# Side-chain choices in a minibinder for a response regulator receiver protein

A surface that mixes hydrophobic side chains with charges and exposed backbone poses a double problem: a binder must cover the nonpolar parts while finding partners for the polar groups that it takes out of water. The site considered here, on a response regulator receiver protein from Cytophagales, was of this kind, spread over helices, strands and loops.

The target sequence, possibly one domain of the protein: MHDHYSGRSTVKQNFYKASILVVEDNPDHWMLIQEALGECLPEVQTVWVSTAKEAETYLADCLADQANLPKLMLLDLYLPDAGPSWTLIQKIKRPNSPYIRMPIVVFSYSNSQEDINELYRFGGTSYIVKPSTFDQWLAYFQSMRQYWWETVTLPGQNG

The starting design, a helical minibinder of 83 residues: SPREELIRILERSIKIAGRPRSEFTDMELVVALVMILVALFDYITDEQFEELREASHIAQVNGTQEDLDKVKNILKKFLKEAQ

Computed backbone of the complex, before any changes:
């Protein structure tokens, strides 16, 4: 149950119906991500899918239902192979894609310069080395909250 | 109004991108640049988004003050256009 405090009025207005789509095939890694997101960004809805195909289907369903697209996709590059992830990124980022502006952050234990360069060439937003501990995920999402708050937070909403 | 929201977000984004590079860890720089794109993608054109994303990519990979300044200057250009 998320916190219903109206005291986060500026963030609440900016975060309303915001979602993060997490694509992760390992349920133990998902649990770490879920716990860290819940602690740092309780206002944001998290949607979990475990395959690139499920991610594609979810995005198509958002459009069909006229629902908001995710604000961000967090994508494990290896699900367990990278091929489907690369195909998904290319579909999302091709010309005239309805998803073309959705930021994609890829995480992977690999820090291959080839993979990093390829992601940015295909229109990805960021490549990070995959955190392996809860505290590392927490640090990443705490930074995300800090800068999301600074960029989208408005002065109080009560007039 | 969407226009006033865009101006406000741009002003805040410029403040973030205007901080000295030395005030960011590598992770904080990456996250800050990503969040600027997240905040703006509903308010700017596809062409503006791609310009910003490309500069952001260079800043994330190289991590120099010069590259961060380019992101700030693009945001300032968008602010002038929005006003």
């Amino acid at each position: 149950m998320h916190d219903h405090y109206s005291g986060r009025s500026t963030v609440k207005q900016n975060f309303y119906k915001a979602s993060i789509l997490v694509v992760e095939d390992n349920p133990d890694h998902w649990m770490l991500i879920q716990e860290a997101l819940g602690e740092c960004l309780p206002e944001v809805q998290t949607v979990w899918v475990s395959t690139a195909k499920e991610a594609e289907t979810y995005l198509a369903d958002c459009l069909a239902d006229q629902a908001n697209l995710p604000k961000l996709m967090l994508l494990d590059l290896y699900l367990p192979d990278a091929g489907p992830s690369w195909t998904l990124i290319q579909k999302i980022k091709r010309p005239n894609s309805p998803y073309i502006r959705m930021p994609i952050v890829v995480f992977s234990y690999s820090n291959s310069q080839e993979d990093i360069n390829e992601l940015y060439r295909f229109g990805g937003t960021s490549y990070i080395v995959k955190p392996s501990t809860f505290d590392q995920w927490l640090a990443y999402f705490q930074s995300m909250r800090q800068y999301w708050w600074e960029t989208v937070t408005l002065p109080g909403q009560n007039g | 109004s969407p226009r006033e929201e865009l101006i406000r977000i741009l002003e805040r984004s410029i403040k973030i991108a205007g901080r000295p590079r030395s005030e960011f860890t590598d992770m904080e720089l990456v996250v800050a640049l990503v969040m600027i794109l997240v905040a703006l993608f509903d308010y700017i054109t596809d062409e503006q988004f791609e310009e910003l994303r490309e500069a952001s990519h260079i800043a994330q990979v190289n991590g120099t003050q010069e590259d961060l300044d380019k992101v700030k200057n693009i945001l300032k250009k968008f602010l002038k256009e929005a006003q």

All structures and changes in binding were predicted computationally, and none was measured. Each variant was compared with its parent, the best design up to that point.

## 1. Positions 19 and 27

Lysine in place of Arg19, in a loop, together with tyrosine in place of Met27, in helix 2, was predicted to be strongly deleterious. Arg19 had formed a salt bridge with the target's Glu150, which the shorter lysine scarcely reached. Met27 had rested against target Ala139 and Tyr140, whereas the stiffer tyrosine kept only Tyr140. Binder Ile16 and Val38 also lost contact with target Thr151 and Trp148, respectively. The disturbance thus seemed to spread, but neither mutation could be blamed alone. The starting design remained the parent.

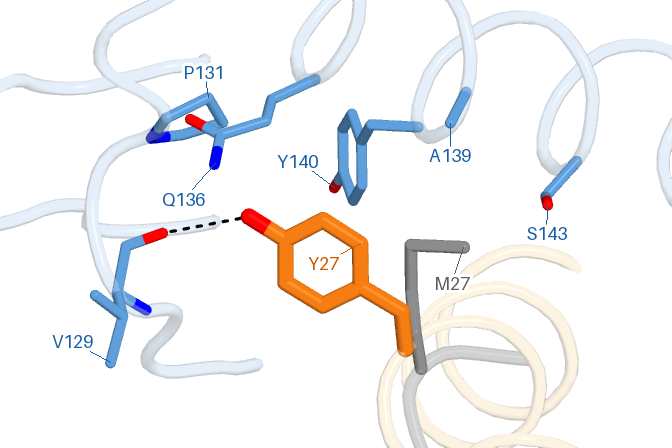
Tyrosine (orange) in place of Met27 (gray), with target residues including Ala139, Tyr140 and Ser143 in blue. Each close-up shows one of several predicted models, with close polar atoms joined by dashes; some don't hold up in repeat predictions, and the text doesn't count them.

## 2. Positions 16 and 30

With valine in place of Ile16, in helix 1, and lysine in place of Val30, in helix 2, the variant outperformed its parent in silico. The smaller Val16 kept contact with target Tyr147 but gave up Thr151. Val30 had only grazed target Ser126 and Ile128, while the long lysine hydrogen-bonded to the backbone of Tyr127 in the same strand. Binder Val34 lost its contact with target Thr125. The new bond may have helped, but the mutations were not tested separately. Both were carried forward.

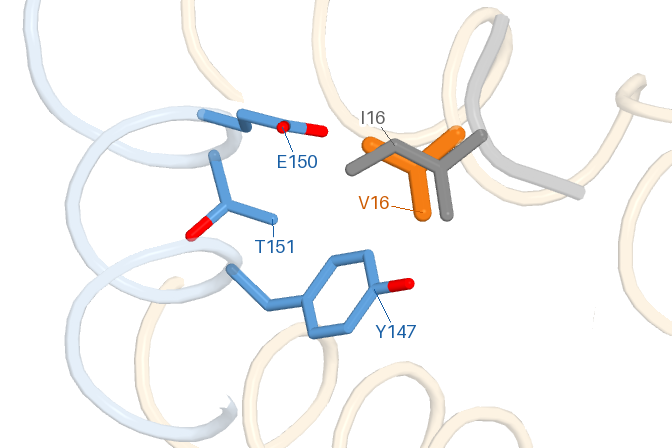
Valine in place of Ile16, with target Tyr147, Glu150 and Thr151.

## 3. Position 12

Phenylalanine in place of Arg12, in helix 1, was predicted to be neutral. Arginine had lain along the target's C-terminal stretch and hydrogen-bonded to the backbone of its Thr153. The ring, unable to make that bond, settled against target Tyr147, Glu150 and Thr151. Binder Arg19 also lost its salt bridge. New packing may have offset the polar losses, and the parent was kept.

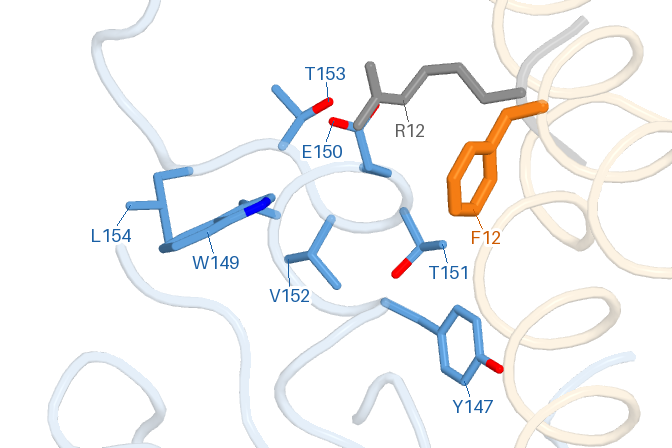
Phenylalanine in place of Arg12, with target Tyr147, Glu150, Thr151 and Thr153.

## 4. Position 57

Phenylalanine in place of His57, in helix 3, was predicted to be beneficial. Histidine had contacted only Tyr120 of the target. Phenylalanine retained that neighbor and added Ile116, Leu119, Gly124, Thr125 and Ser126. A larger, nonpolar ring probably suited this partly hydrophobic patch between helix and strand, and it had no nitrogen atoms to strip of water. Elsewhere, binder Ile58 met target Tyr120, and binder Ala39 met target Thr151 and Val152. This variant became the parent.

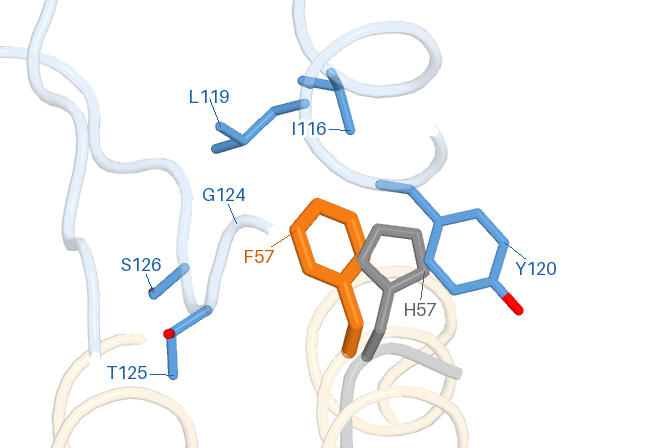
Phenylalanine in place of His57, with target Ile116, Leu119, Tyr120 and Gly124 through Ser126.

## 5. Positions 31 and 43

Phenylalanine in place of both Val31, in helix 2, and Tyr43, in a loop, left predicted binding about the same. Valine had already touched target Tyr140, Ser143, Met144 and Tyr147, and the ring exchanged the last of these for Ile128. Tyr43 had no lasting contact, and its replacement only brushed target Arg101. The added bulk apparently redistributed the packing without improving it. Neither mutation was retained.

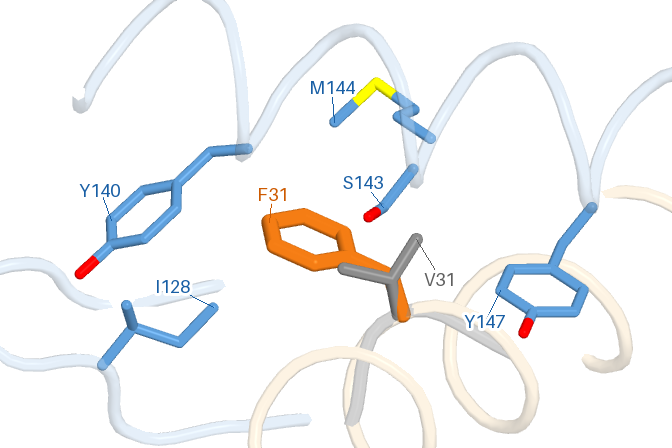
Phenylalanine in place of Val31, with target Ile128, Tyr140, Ser143, Met144 and Tyr147.

## 6. Position 61

The variant with leucine in place of Val61, in helix 3, matched the parent in silico and was set aside. Both side chains merely skimmed target Gln113 and Ile116, so one extra carbon was probably too little to engage this edge of the site.

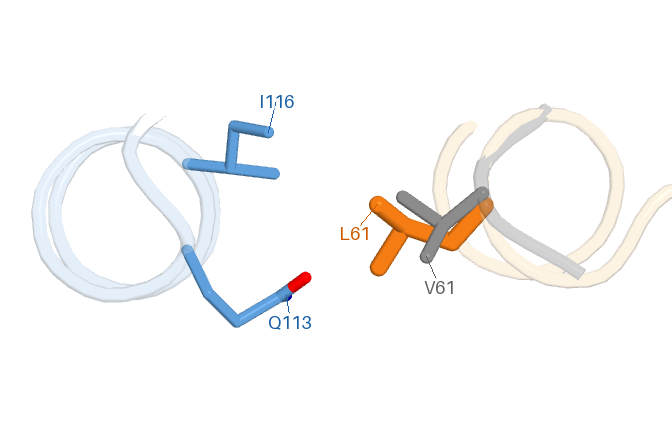
Leucine in place of Val61, with target Gln113 and Ile116.

## 7. Positions 30 and 41

Tyrosine in place of both Lys30 and Phe41, in helix 2, was predicted to be neutral. Tyr30 lacked the lysine's hydrogen bond to target Tyr127. Tyr41 preserved the ring's packing against target Lys71, Arg101 and Pro103 and added a hydrogen bond to the backbone of Pro70. Either the gain balanced the loss or neither bond mattered much. The parent stood.

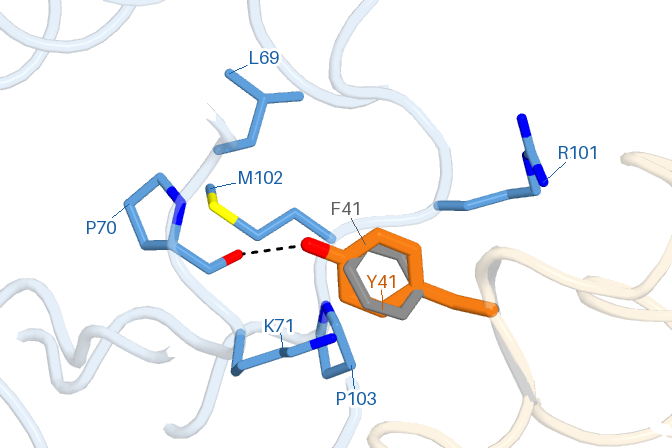
Tyrosine in place of Phe41, with target Pro70, Lys71, Arg101 and Pro103.

## 8. Position 12

Predicted binding hardly changed with lysine in place of Arg12. The positive charge remained, but the hydrogen bond to target Thr153 gave way to packing against Trp149, and binder Arg19 lost its salt bridge to target Glu150. As in variant 3, these polar contacts appeared replaceable, perhaps because water competed for them. The parent kept its arginine.

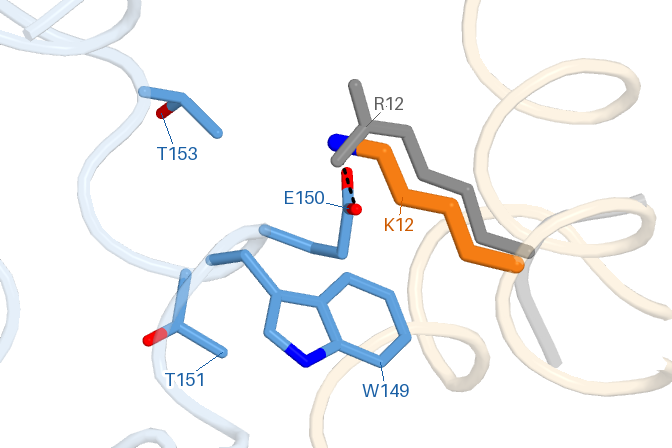
Lysine in place of Arg12, with target Trp149, Glu150, Thr151 and Thr153.

## 9. Position 54

Lysine in place of Glu54 reversed a charge in helix 3 and was predicted to be neutral. Both residues leaned on target Tyr120, plausibly through their methylene groups, which would make the terminal charge unimportant. The mutation was not carried forward.

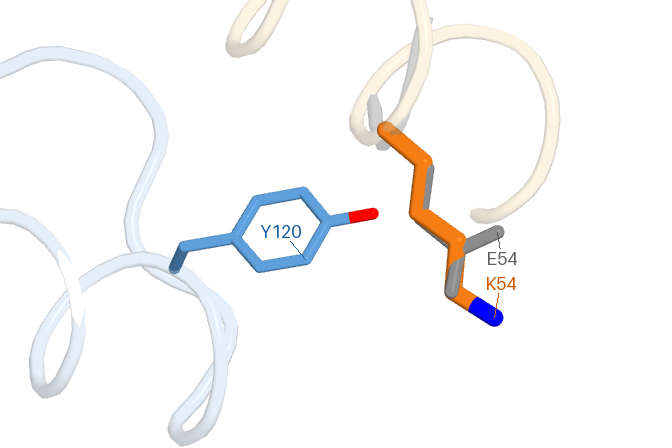
Lysine in place of Glu54, with target Tyr120.

## 10. Positions 53 and 60

Proline in place of Arg53 and methionine in place of Gln60, both in helix 3, gave a variant that underperformed in silico. Arg53 had hydrogen-bonded to the backbone of target Tyr120 and Gly124, whereas proline made no persistent contact. Methionine still lay against target Ser126 but lacked the glutamine's hydrogen bonds to that residue and to the Thr125 backbone.

New contacts elsewhere, including a hydrogen bond from binder Glu54 to target Tyr120, did not compensate. The lost bonds and proline's tendency to distort helices were both plausible causes, and the pairing could not separate them. The parent was retained.

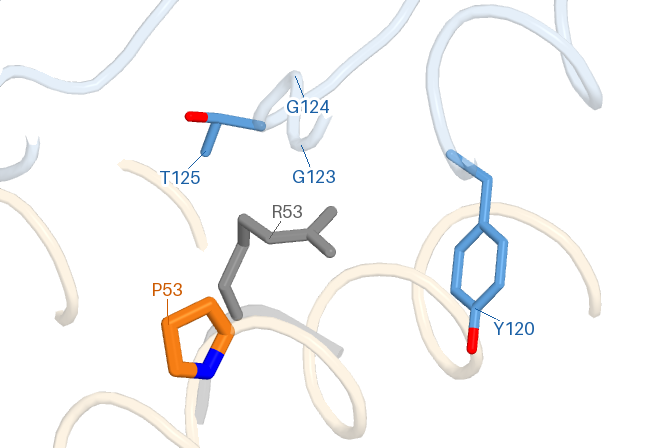
Proline in place of Arg53, with target Tyr120, Gly123, Gly124 and Thr125.

## 11. Position 9

With leucine in place of Ile9, in helix 1, the design ran level with its parent in silico. Isoleucine had rested on target Leu154, while its isomer only glanced off Thr151. The contact with the target's tail therefore seemed to contribute little. Isoleucine stayed.

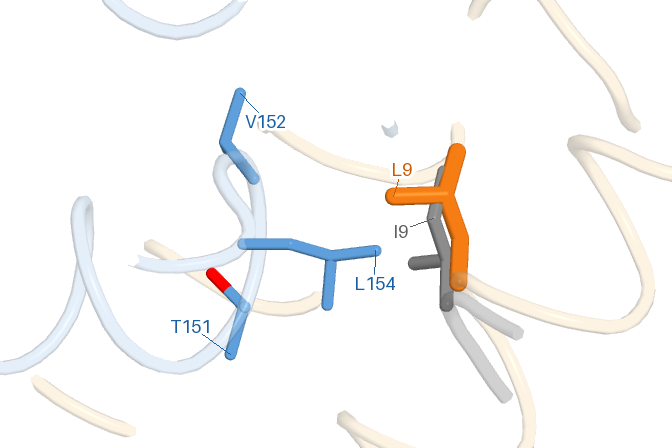
Leucine in place of Ile9, with target Thr151, Val152 and Leu154.

## 12. Position 54

Glycine in place of Glu54 was predicted to be neutral and was not adopted. Removing the side chain nearly abolished this position's contact with target Tyr120. Although glycine generally destabilizes helices, no cost was apparent. Together with the lysine variant, this suggested that the interface asked little of position 54.

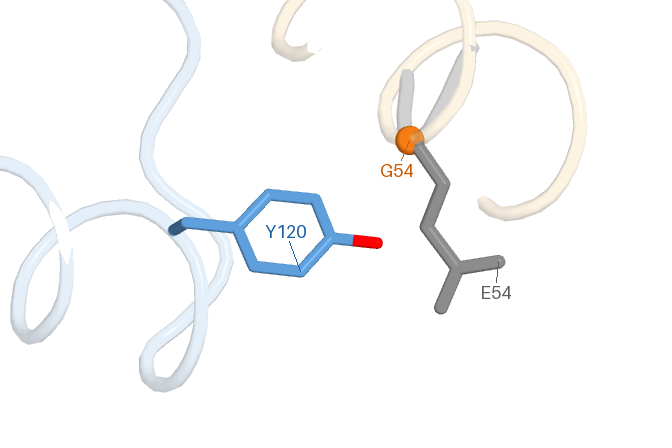
Glycine in place of Glu54, with target Tyr120.

## 13. Position 39

Tyrosine in place of Ala39, in helix 2, brought no appreciable change in predicted binding. Alanine had touched target Thr151 and Val152. Tyrosine packed against target Tyr147, Trp148 and Val152 and hydrogen-bonded to the backbone of the first two. However, binder Phe24 lost contact with target Tyr147, and binder Arg19 traded its salt bridge for a hydrogen bond to that tyrosine. The large ring may have gained its contacts at the expense of others. The parent was unchanged.

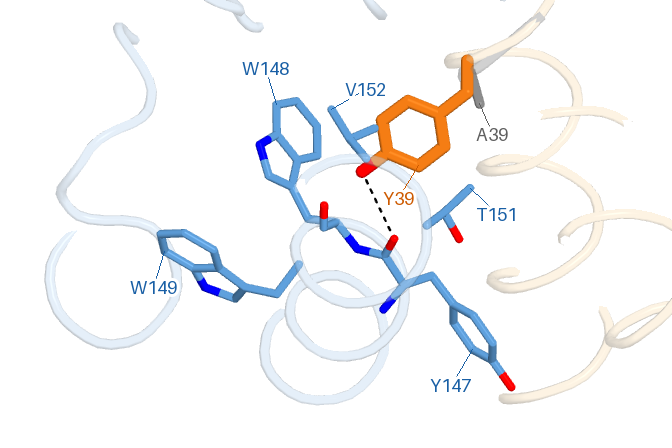
Tyrosine in place of Ala39, with target Tyr147, Trp148, Thr151 and Val152.

## 14. Positions 8 and 32

The combination of tryptophan in place of Arg8, in helix 1, and valine in place of Ala32, in helix 2, was predicted to be neutral. Arg8 had no stable partner on the target in this parent, while tryptophan lay against target Thr153, Leu154 and Pro155. Valine, like alanine, contacted target Tyr147. Covering a possibly mobile tail seemed to offer little, and neither mutation was kept.

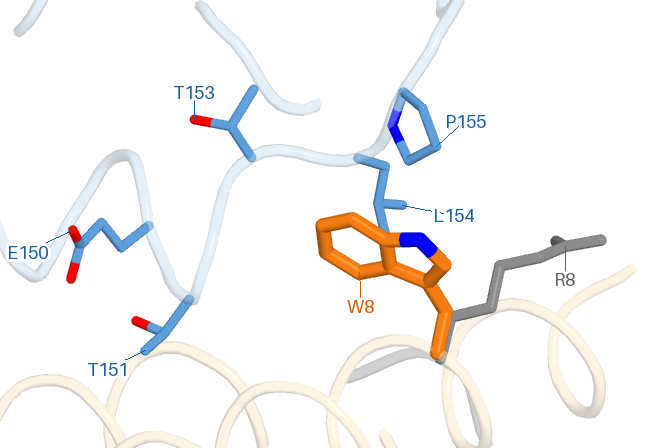
Tryptophan in place of Arg8, with target Thr153, Leu154 and Pro155.

## 15. Positions 30 and 39

Isoleucine in place of Lys30, with serine in place of Ala39, performed much like the parent in silico. Position 30 lost its hydrogen bond to target Tyr127, and position 39 its packing against target Thr151 and Val152. Binder Asp46 gained packing against target Arg101, but the contacts did not clearly explain the tolerance. The result cautioned against crediting the Lys30 bond for the gain in variant 2. The parent was kept.

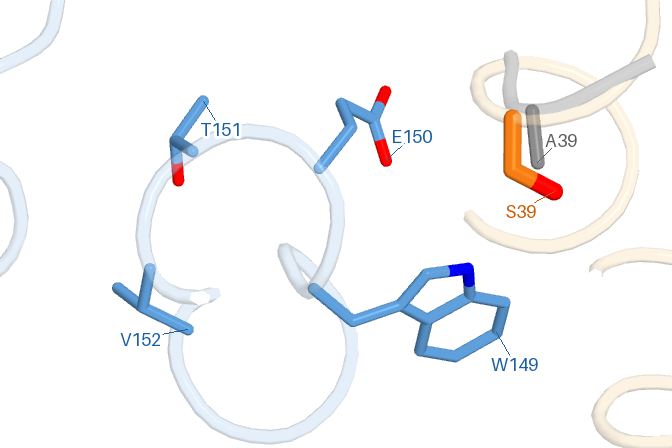
Serine in place of Ala39, with target Trp149 through Val152.

## The resulting design and what the predictions favored

The best design was variant 4, which far outperformed the start in silico. It carried valine in place of Ile16, lysine in place of Val30 and phenylalanine in place of His57.

Its sequence: SPREELIRILERSIKVAGRPRSEFTDMELKVALVMILVALFDYITDEQFEELREASFIAQVNGTQEDLDKVKNILKKFLKEAQ

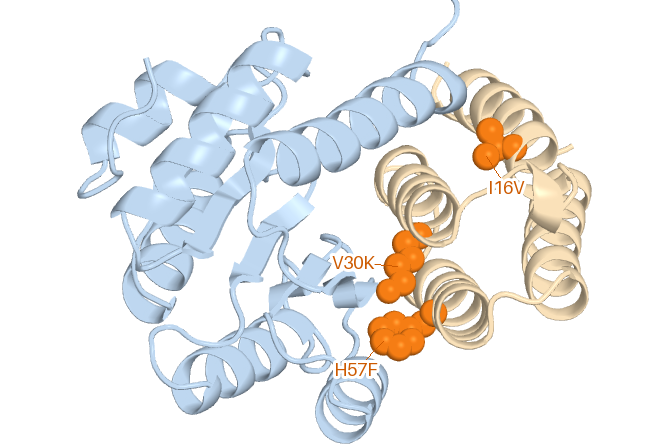
The final complex, with the target in pale blue, the binder in pale orange and the side chains that differ from the start as orange spheres.

The predictions favored a largely nonpolar face on helix 2. In the confidently modelled final interface, binder Met27, Val31, Ala32 and Met35 covered the target helix bearing Tyr140, Met144, Tyr147 and Trp148. Binder Val38 and Phe41, joined by Phe49 of helix 3, gathered around target Pro103, with salt bridges alongside from binder Asp42 to target Lys71 and from binder Asp46 to target Arg101. Many of these positions were never varied, so their roles rested on the modelled structure alone.

The clearest preference was for a nonpolar aromatic ring at binder position 57, facing target Ile116, Leu119 and Tyr120. Nearby, the predictions favored keeping the hydrogen-bonding side chains of binder Arg53 and Gln60. Valine at 16 and lysine at 30 were favored as a pair, while positions 9, 12, 54 and 61 tolerated the substitutions tried, and extra bulk at 8, 31 or 39 brought no net gain in the variants that carried it. The combinations to avoid were proline at 53 with methionine at 60 and, above all, lysine at 19 with tyrosine at 27.